User: The target is a bacterial MIP18 family-like domain-containing protein.

Target sequence: MEERTKEQIWELLRKVHDPELGVNIVDLGLVYDLNWKDEHITVEMTLTTTGCPMHDMIAGGVRHVLLGELGFTSVDVNVVWEPAWQPAMMSEEAKEFLGYC

Starting antibody Fv, numbered sequentially along each chain: VH: EVQLQESGPSLVKPSQTLSLTCSVTGDSITSGFLSWIRKFPGNKLEYMGYIYSDDFTYYHPSLKSRISITRDTSKNQHYLQLSSVTTEDTATYYCANLLLDYWGEGTLVTVSA VL: DIVLTQSPATLSVTPGDSVSLSCRASQSVRNQLHWYQQKSHESPRLLIKYASTSVSGIPSRFSGSGSGTDFTLSINSVETEDFGMYFCQQDDRLPFTFGGGTKLEIK

Here is the predicted structure of the unmutated complex.
């Protein structure tokens, strides 16, 4: 089993983008927590909107980039709405890209 | 309405490469994520693989030596190539989005001498 | 690989009957099991996702239940448009797999 680091998991998660904003979910501040043990990982995250197609598509993307990677054979994505997402949660680079001051 | 449409030759000879195109039209809420699935005679379905953003791909282990899934985002097209085909590759081929909730119409490919 | 075993292979019914279709996984797929309908000359259509979650645009007579290894698709009062093939599919782990299907046909 390959050794995992939090950095490697974050890098995989940066491949997942919000399709409307064109920014990866890590830079958007959508990933609240990561918990892993053995071959299982749980991602706690939120979304910028509550639309059903967007919910499943982004959460599905998170599952697909992790499943079968770094020794994970099982992935859970737990979408939460507390705390509610705010633009302040974005990285400085994402804020500049999207035009926030 | 997202529409997916497969295209390519309907007849391929053994040992040749099967090449199919999936064209995406209409409003899309995906970032170009596509899967390929095939249905054999007798109604057996096989998930062949997918392509995700930035050319992150997955291939079914039984196909990994023969399969290539690629895309051209400027044309809204995705491509399946399956090399060294045999008559056992005769199937209806579908493209679908990553979550498999939008499917193309499917295209029958017959592998025959 | 996770094998999904569907039963019965063929189910002959009269319109108005209520039916249940079974899908059993060779190991737990948690709730990552989805149901599809495929009529002749059509593409598969998603009916139920995550074992029991309804899909927009699908008639309410379709419902799903189960978790782990045993799953059921229920059709309450079958209509003539419902005849065709039904497949279960798991995406809990790679490779993703489909069941062998149940053919629902008119008696």
């Amino acid at each position: 089993m390959e050794e995992r680091t939090k950095e490697q998991i974050w890098e995989l998660l940066r491949k997942v983008h919000d399709p409307e904003l064109g920014v990866n979910i890590v830079d958007l501040g959508l990933v609240y927590d990561l918990n892993w043990k053995d071959e299982h990982i749980t991602v706690e995250m939120t979304l910028t909107t509550t639309g059903c197609p967007m919910h499943d598509m982004i959460a599905g993307g998170v599952r697909h980039v992790l499943l079968g990677e770094l020794g994970f054979t099982s992935v859970d994505v737990n979408v939460v709405w507390e705390p509610a997402w705010q633009p302040a949660m974005m990285s400085e680079e994402a804020k500049e890209f999207l035009g926030y001051c | 309405e997202v529409q997916l449409q497969e295209s390519g030759p309907s007849l391929v000879k053994p040992s040749q490469t099967l090449s199919l195109t999936c064209s995406v039209t209409g409003d899309s809420i995906t970032s170009g994520f596509l899967s390929w699935i095939r249905k054999f005679p007798g109604n057996k379905l096989e998930y062949m693989g997918y392509i995700y953003s930035d050319d992150f791909t997955y291939y079914h282990p039984s196909l990994k030596s023969r399969i290539s899934i690629t895309r051209d985002t400027s044309k809204n097209q995705h491509y399946l190539q399956l090399s060294s085909v045999t008559t056992e590759d005769t199937a209806t081929y579908y493209c679908a989005n990553l979550l498999l909730d939008y499917w193309g119409e499917g295209t029958l490919v017959t592998v025959s001498a | 690989d996770i094998v999904l075993t569907q039963s019965p292979a063929t189910l002959s019914v009269t319109p108005g009957d209520s039916v249940s279709l079974s899908c059993r996984a060779s190991q737990s797929v948690r709730n990552q099991l989805h149901w599809y309908q495929q009529k002749s000359h059509e593409s598969p259509r998603l009916l139920i996702k995550y074992a029991s979650t309804s899909v927009s645009g699908i008639p309410s007579r379709f419902s799903g239940s189960g978790s782990g290894t045993d799953f059921t698709l229920s059709i309450n009062s079958v209509e003539t448009e419902d005849f065709g093939m039904y497949f279960c599919q798991q995406d809990d782990r790679l490779p993703f797999t489909f069941g062998g299907g149940t053919k629902l046909e008119i008696k």

Reply: The structures, and every verdict on whether a swap strengthens, weakens or preserves binding, are computed rather than measured.

User: What happens in the first trial, with light Y50E, D92L and R93Y?

Reply: The old residues only graze the target: light Tyr50 at Asp56, light Asp92 at Arg63, Leu67 and Thr73, and light Arg93 at Leu67 and Thr73. Predicted binding is sharply reduced, so the starting design remains the incumbent. No reliable pose emerges. Glutamate might repel target Asp56, but no swap is isolated.

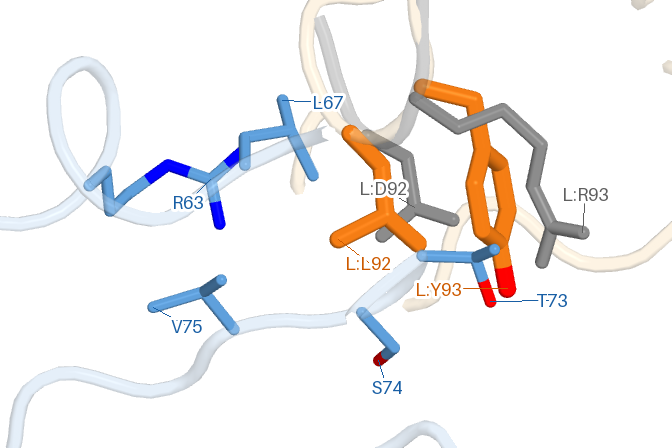
Light R93Y and D92L overlaid on the earlier pose near target Arg63, Leu67 and Thr73, with old side chains gray, new ones orange and target residues blue. Dashes in these pictures mark polar contacts in a single prediction; the text goes by what most predictions agree on, which may be fewer bonds.

User: And heavy L98Y with light D92L?

Reply: Heavy Leu98, in CDR-H3, rests against target His64, while light Asp92 is marginal. The variant is far less likely to bind, by the model, and cannot be placed confidently. Tyrosine may crowd His64, though D92L could equally be responsible.

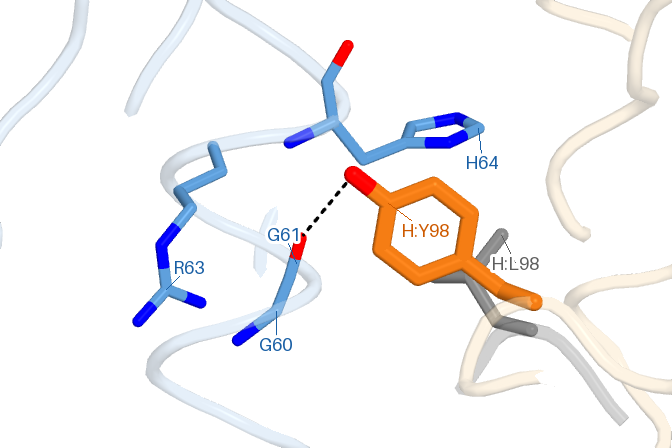
Heavy L98Y near target Gly60, Gly61, Arg63 and His64.

User: What about light R30N, K49Q and L94T?

Reply: Light Arg30 forms a salt bridge with target Asp76 and a hydrogen bond to the Val75 backbone, despite lying near the like-charged Arg63. Framework light Lys49 pairs with target Asp56, and light Leu94 meets target Leu67. This combination is predicted to bind much more weakly. Its pose is uncertain, but giving up charge pairs and a hydrophobic contact together is a plausible cause.

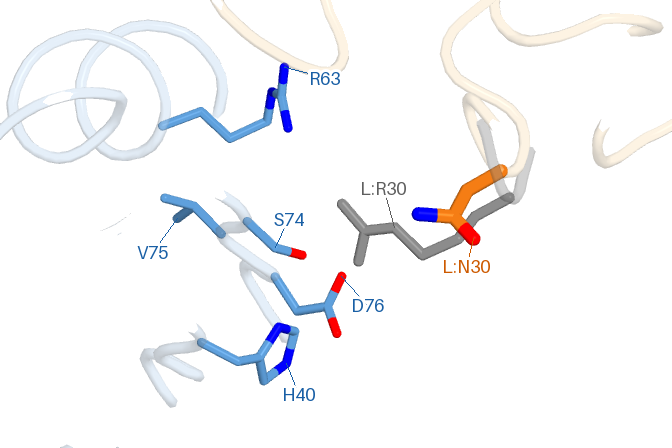
Light R30N near target Arg63, Val75 and Asp76.

User: How does light F96G fare alone?

Reply: Light Phe96, in CDR-L3, lies against helical target His64 and neighbouring Leu67. The swap is far inferior by the score, with no dependable pose. Glycine probably leaves a cavity where the ring sits and may loosen the loop.

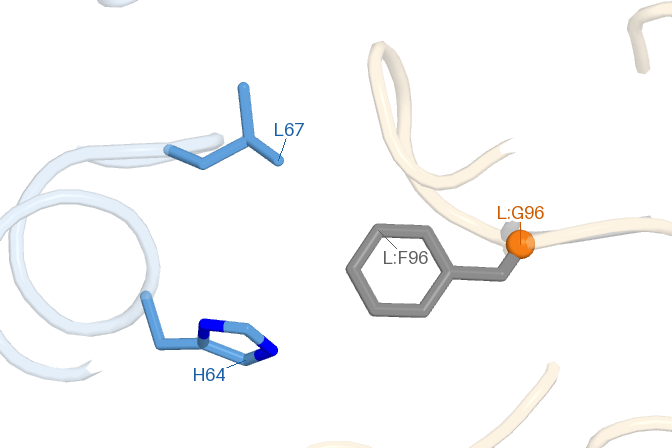
Light F96G overlaid on the earlier pose beside target His64 and Leu67.

User: And light L94F?

Reply: Light Leu94 nestles against target Leu67. Predicted binding is greatly reduced, and the model settles on no convincing complex. Both side chains are hydrophobic, so shape probably matters here: a rigid ring may not fit where leucine does.

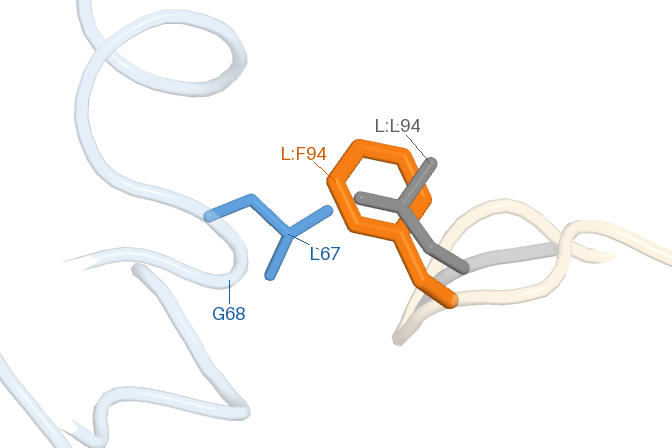
Light L94F beside target Leu67 and Gly68.

User: What do heavy F33V and light D92S do?

Reply: Heavy Phe33, in CDR-H1, just brushes target Gly61, and light Asp92 skims target Arg63, Leu67 and Thr73. The pair is predicted to bind far more weakly and lacks a trustworthy pose. Such faint contacts do not explain that result.

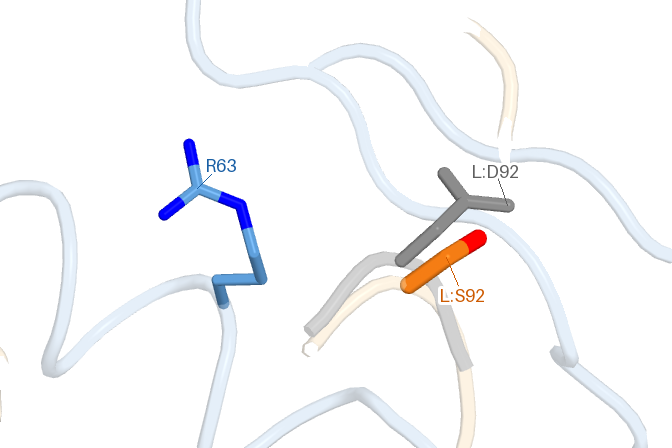
Light D92S near target Arg63.

User: How about light Q32S?

Reply: Light Gln32, in CDR-L1, hardly reaches target Arg63. By the model, the serine version is much less likely to bind, and its placement is unresolved. The contacts offer little explanation, though serine may be too short to fill this space.

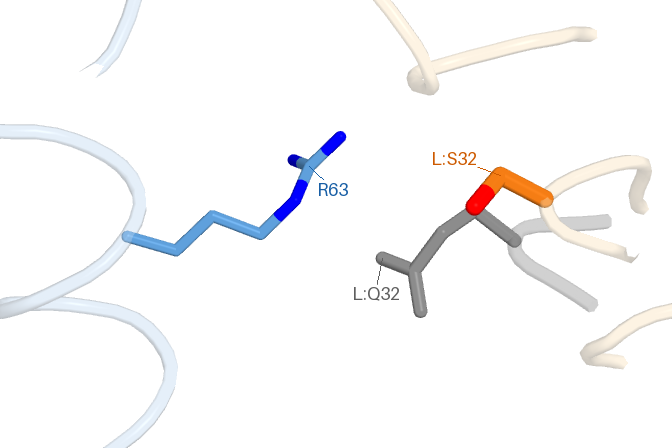
Light Q32S near target Arg63.

User: What does light D91V change?

Reply: Light Asp91, in CDR-L3, hydrogen-bonds to target Arg63 through its backbone. Predicted binding is reduced. Valine keeps that bond, so the cost probably lies in the side chain, where a negative charge suits the nearby arginine.

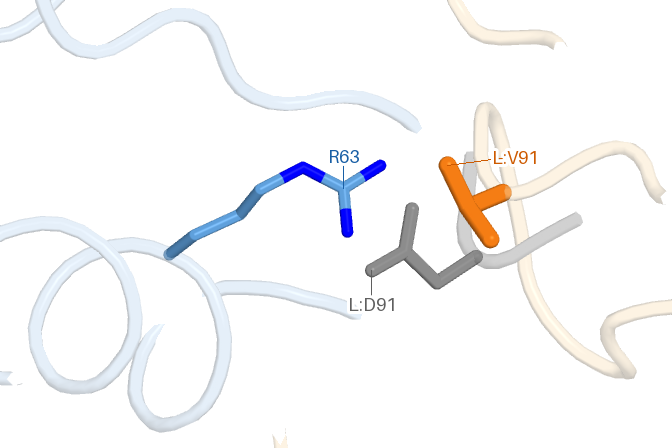
Light D91V beside target Arg63.

User: And light D91T with heavy T30Q?

Reply: Light Asp91 has that backbone bond, and heavy Thr30 touches target Met57. The variant is inferior by the score. Both contacts survive, and heavy Asp55 gains a salt bridge to target Lys15. Threonine, like valine, is uncharged and branches close to the backbone, which may suit light position 91 poorly, although T30Q could contribute.

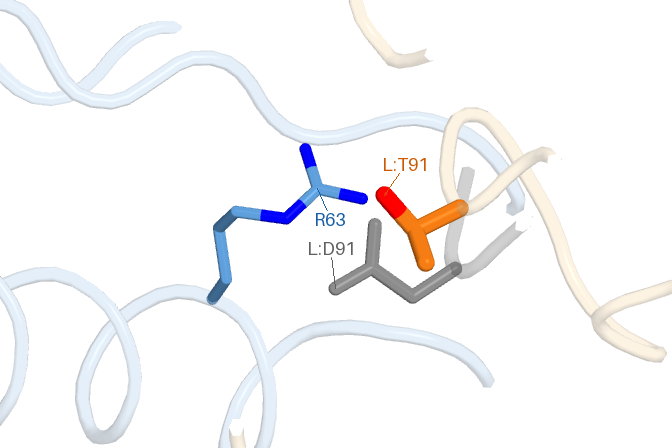
Light D91T beside target Arg63.

User: What comes of heavy I29V?

Reply: Heavy Ile29, in CDR-H1, makes glancing contact with target Pro19, Met54 and Met57. The variant is predicted to bind more tightly and becomes the incumbent. Valine packs against Pro19 and Met54, while light Phe96 slips off target His64. The smaller side chain may let the loop settle closer to this hydrophobic patch.

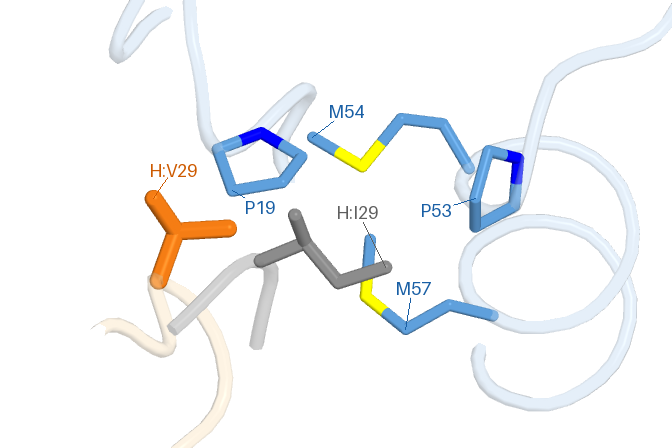
Heavy I29V near target Pro19, Met54 and Met57.

User: On that background, what about heavy F56L and light Q32Y?

Reply: Heavy Phe56, in CDR-H2, covers target Lys15, Val65 and Glu69, while light Gln32 grazes target Arg63. Predicted binding is improved, and both swaps join the incumbent. Heavy Leu56 keeps Lys15 and Val65, and heavy Asp55 forms a salt bridge with that lysine. Light Tyr32 lies against target Arg63 and hydrogen-bonds to target Asp76. An aromatic ring with a hydroxyl suits an arginine beside an acid, but the credit cannot be divided between the swaps.

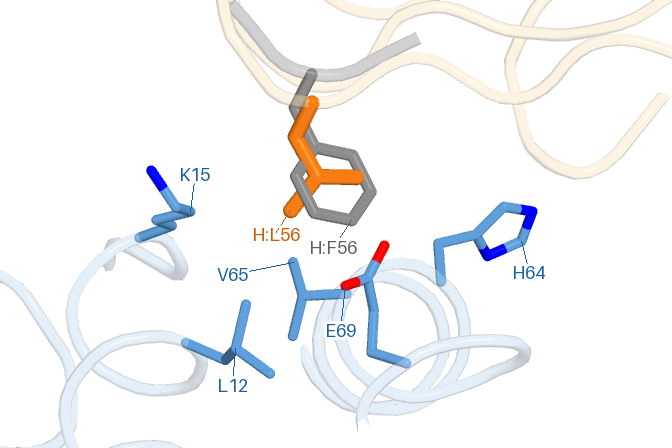
Heavy F56L near target Lys15, Val65 and Glu69.

User: What happens with heavy S31R, Y50Q and L100Y?

Reply: Heavy Ser31 and Leu100 have no lasting target contact, while heavy Tyr50 leans on target His64 and hydrogen-bonds to its backbone. The variant is superior by the score and takes over as the incumbent.

Heavy Arg31 reaches target His17 and Gly22, heavy Gln50 hydrogen-bonds to target His64, and heavy Tyr100 covers target Pro19, Met54 and Met57. Heavy Phe33 now packs on target Lys15, Gly61 and Val65. In exchange, heavy Val29, Thr30 and Tyr52 let go of target Pro19, Met57 and Lys15, respectively. Putting idle positions to use probably helps, though only the combination is tested.

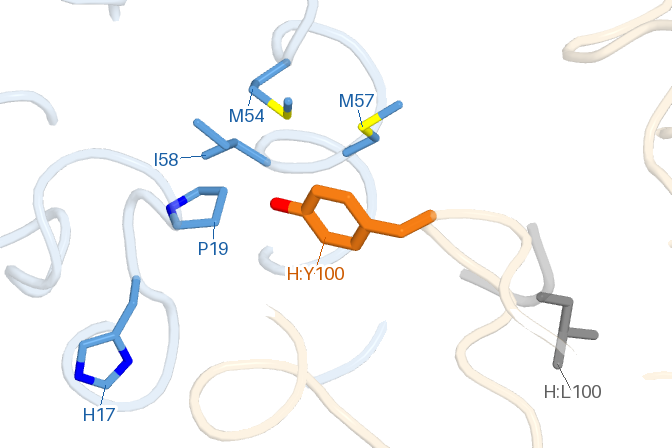
Heavy L100Y near target Pro19, Met54 and Met57, with the old binder overlaid on the new pose.

User: And heavy F33Q with light R93T and F96T?

Reply: In the incumbent, heavy Phe33 sits among target Lys15, Val16, Gly61, His64 and Val65. Light Phe96 again contacts target His64 and Leu67, and light Arg93 skims target Thr73. The model finds this variant far less likely to bind and gives it no firm pose. Trading both rings for smaller polar groups probably undermines the packing around His64.

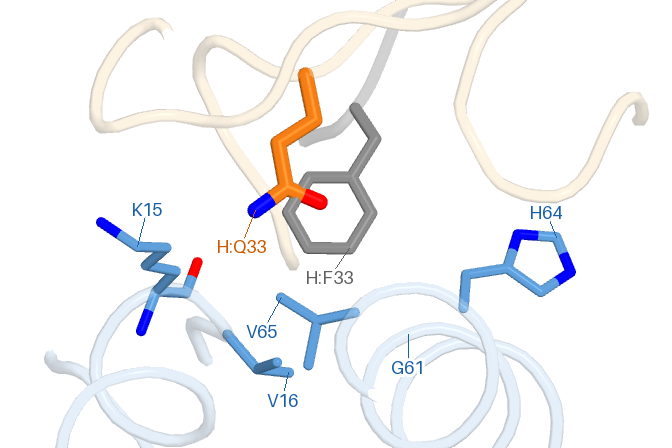
Heavy F33Q overlaid on the earlier pose near target Lys15, Val16, Gly61, His64 and Val65.

User: How do heavy F33S and light D92N compare?

Reply: Heavy Phe33 fills that same site, and light Asp92 remains peripheral. Predicted binding is heavily reduced. Heavy Ser33 holds no steady contact, heavy Tyr52 loses target His64, and heavy Arg31 loses target Gly22. Light Asn92 stays marginal, while light Arg30 gains a bond to the target's Val75 backbone. The missing ring is the likelier cause, though it is not isolated.

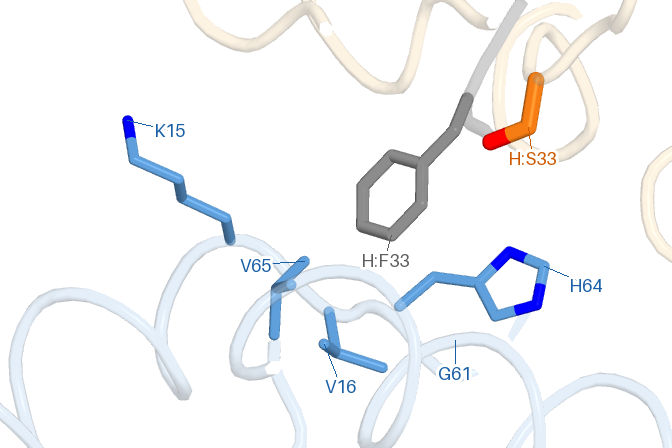
Heavy F33S near target Lys15, Val16, Gly61, His64 and Val65.

User: What about heavy S28V, F33I and L99I?

Reply: Heavy Ser28 has no stable target contact, heavy Phe33 spans the site between target Lys15 and Val65, and heavy Leu99 rests on target Gly60 and His64. The variant is predicted to bind more weakly.

Heavy Val28 stays uninvolved, and heavy Ile33 retains only target His64, although heavy Ile99 adds target Met57 and Gly61. Heavy Tyr52 shifts from target His64 and Val65 to Leu67 and Glu69, and heavy Asp54 approaches the like-charged Glu69. Isoleucine may not replace the ring's broad surface, but the swaps are confounded.

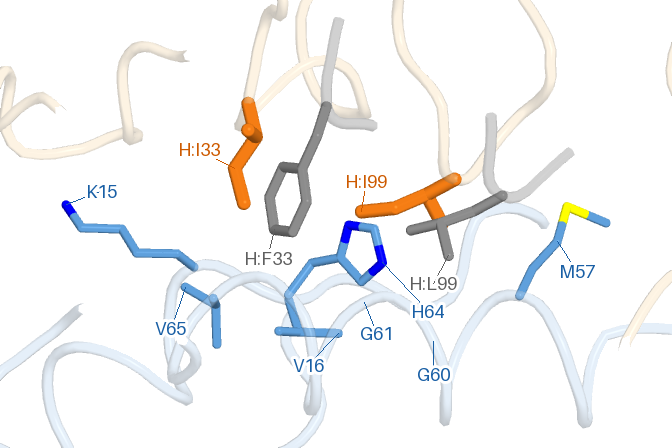
Heavy L99I and F33I near target Met57, Gly60, Gly61, His64 and Val65.

User: And heavy L56I and L99I with light Y32H?

Reply: Heavy Leu56 touches target Lys15, heavy Leu99 meets target Gly60 and His64, and light Tyr32 links target Arg63 and Asp76. By the score, the result is far inferior, and no credible pose appears. Histidine may fall short of Asp76, or the isoleucines' different branching may disturb packing.

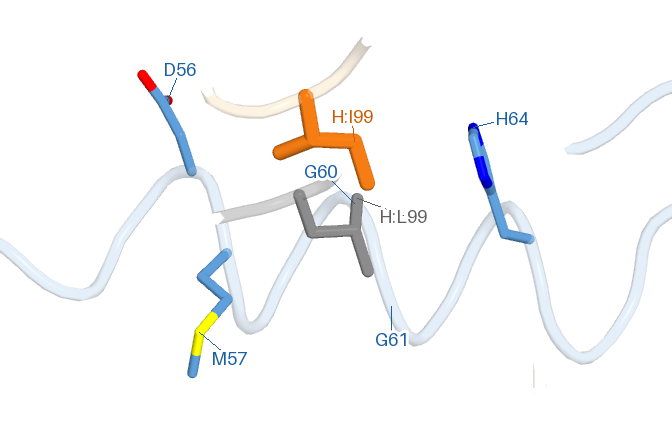
Heavy L99I near target Met57, Gly60 and His64.

User: What do light R30N and F96L do?

Reply: Light Arg30 pairs with target Asp76 near Arg63, and light Phe96 packs against target His64 and Leu67. Predicted binding is greatly reduced. Light Asn30 makes no steady contact, and light Leu96 only grazes His64. Light Asp91 gains packing on that histidine, but heavy Asp55 loses its bridge to target Lys15. The lost charge pairs and thinner packing probably outweigh any relief from repulsion by Arg63.

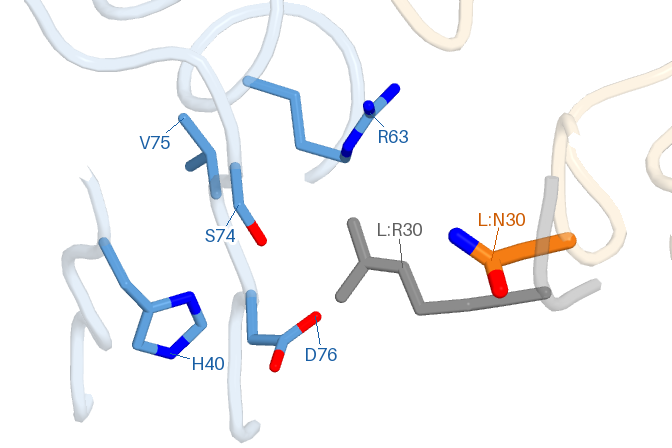
Light R30N near target Arg63, Val75 and Asp76.

User: Which design is best overall?

Reply: It is the incumbent from trial 12, carrying heavy I29V, S31R, Y50Q, F56L and L100Y with light Q32Y. It has a confidently modelled interface and is predicted to bind far more tightly than the start.

Final sequence: VH: EVQLQESGPSLVKPSQTLSLTCSVTGDSVTRGFLSWIRKFPGNKLEYMGQIYSDDLTYYHPSLKSRISITRDTSKNQHYLQLSSVTTEDTATYYCANLLYDYWGEGTLVTVSA VL: DIVLTQSPATLSVTPGDSVSLSCRASQSVRNYLHWYQQKSHESPRLLIKYASTSVSGIPSRFSGSGSGTDFTLSINSVETEDFGMYFCQQDDRLPFTFGGGTKLEIK

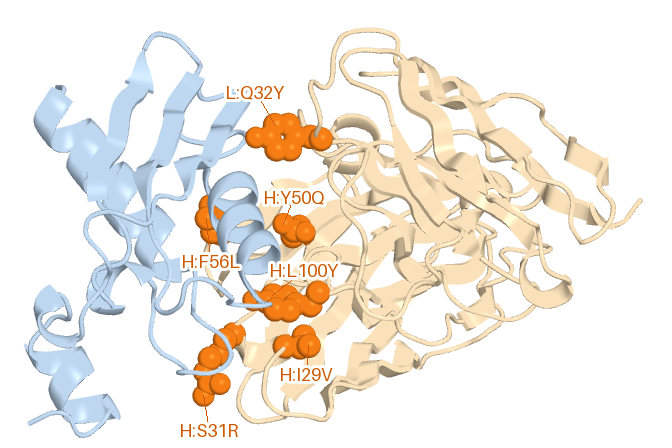
The whole final complex, with the target pale blue, the binder pale orange and side chains that differ from the start as orange spheres.

User: So what does this target want from a binder?

Reply: The predictions favor close packing around the target helix bearing Gly60, Gly61, His64 and Val65. That means rings at heavy Phe33, heavy Tyr52 and light Phe96, leucine at heavy 99, and a hydrogen-bonding partner for His64 such as heavy Gln50. Light Leu94 suits target Leu67, heavy Tyr100 covers the target's Pro19, Met54 and Met57 patch beside a compact heavy Val29, and heavy Arg31 reaches target His17.

Around that core, they favor complementary charges: light Arg30 with target Asp76, light Lys49 with target Asp56, heavy Asp55 with target Lys15, and light Asp91 with target Arg63, a salt bridge in the final model. Light Tyr32 adds a ring and hydroxyl between target Arg63 and Asp76.

They disfavor shrinking the rings at heavy 33 and light 96, phenylalanine at light 94, serine at light 32, and neutralizing light 30 or 91. Several of these warnings rest on combined swaps, as does caution about light Asp92, which hardly contacts the target, yet is replaced only in variants predicted to bind much more weakly.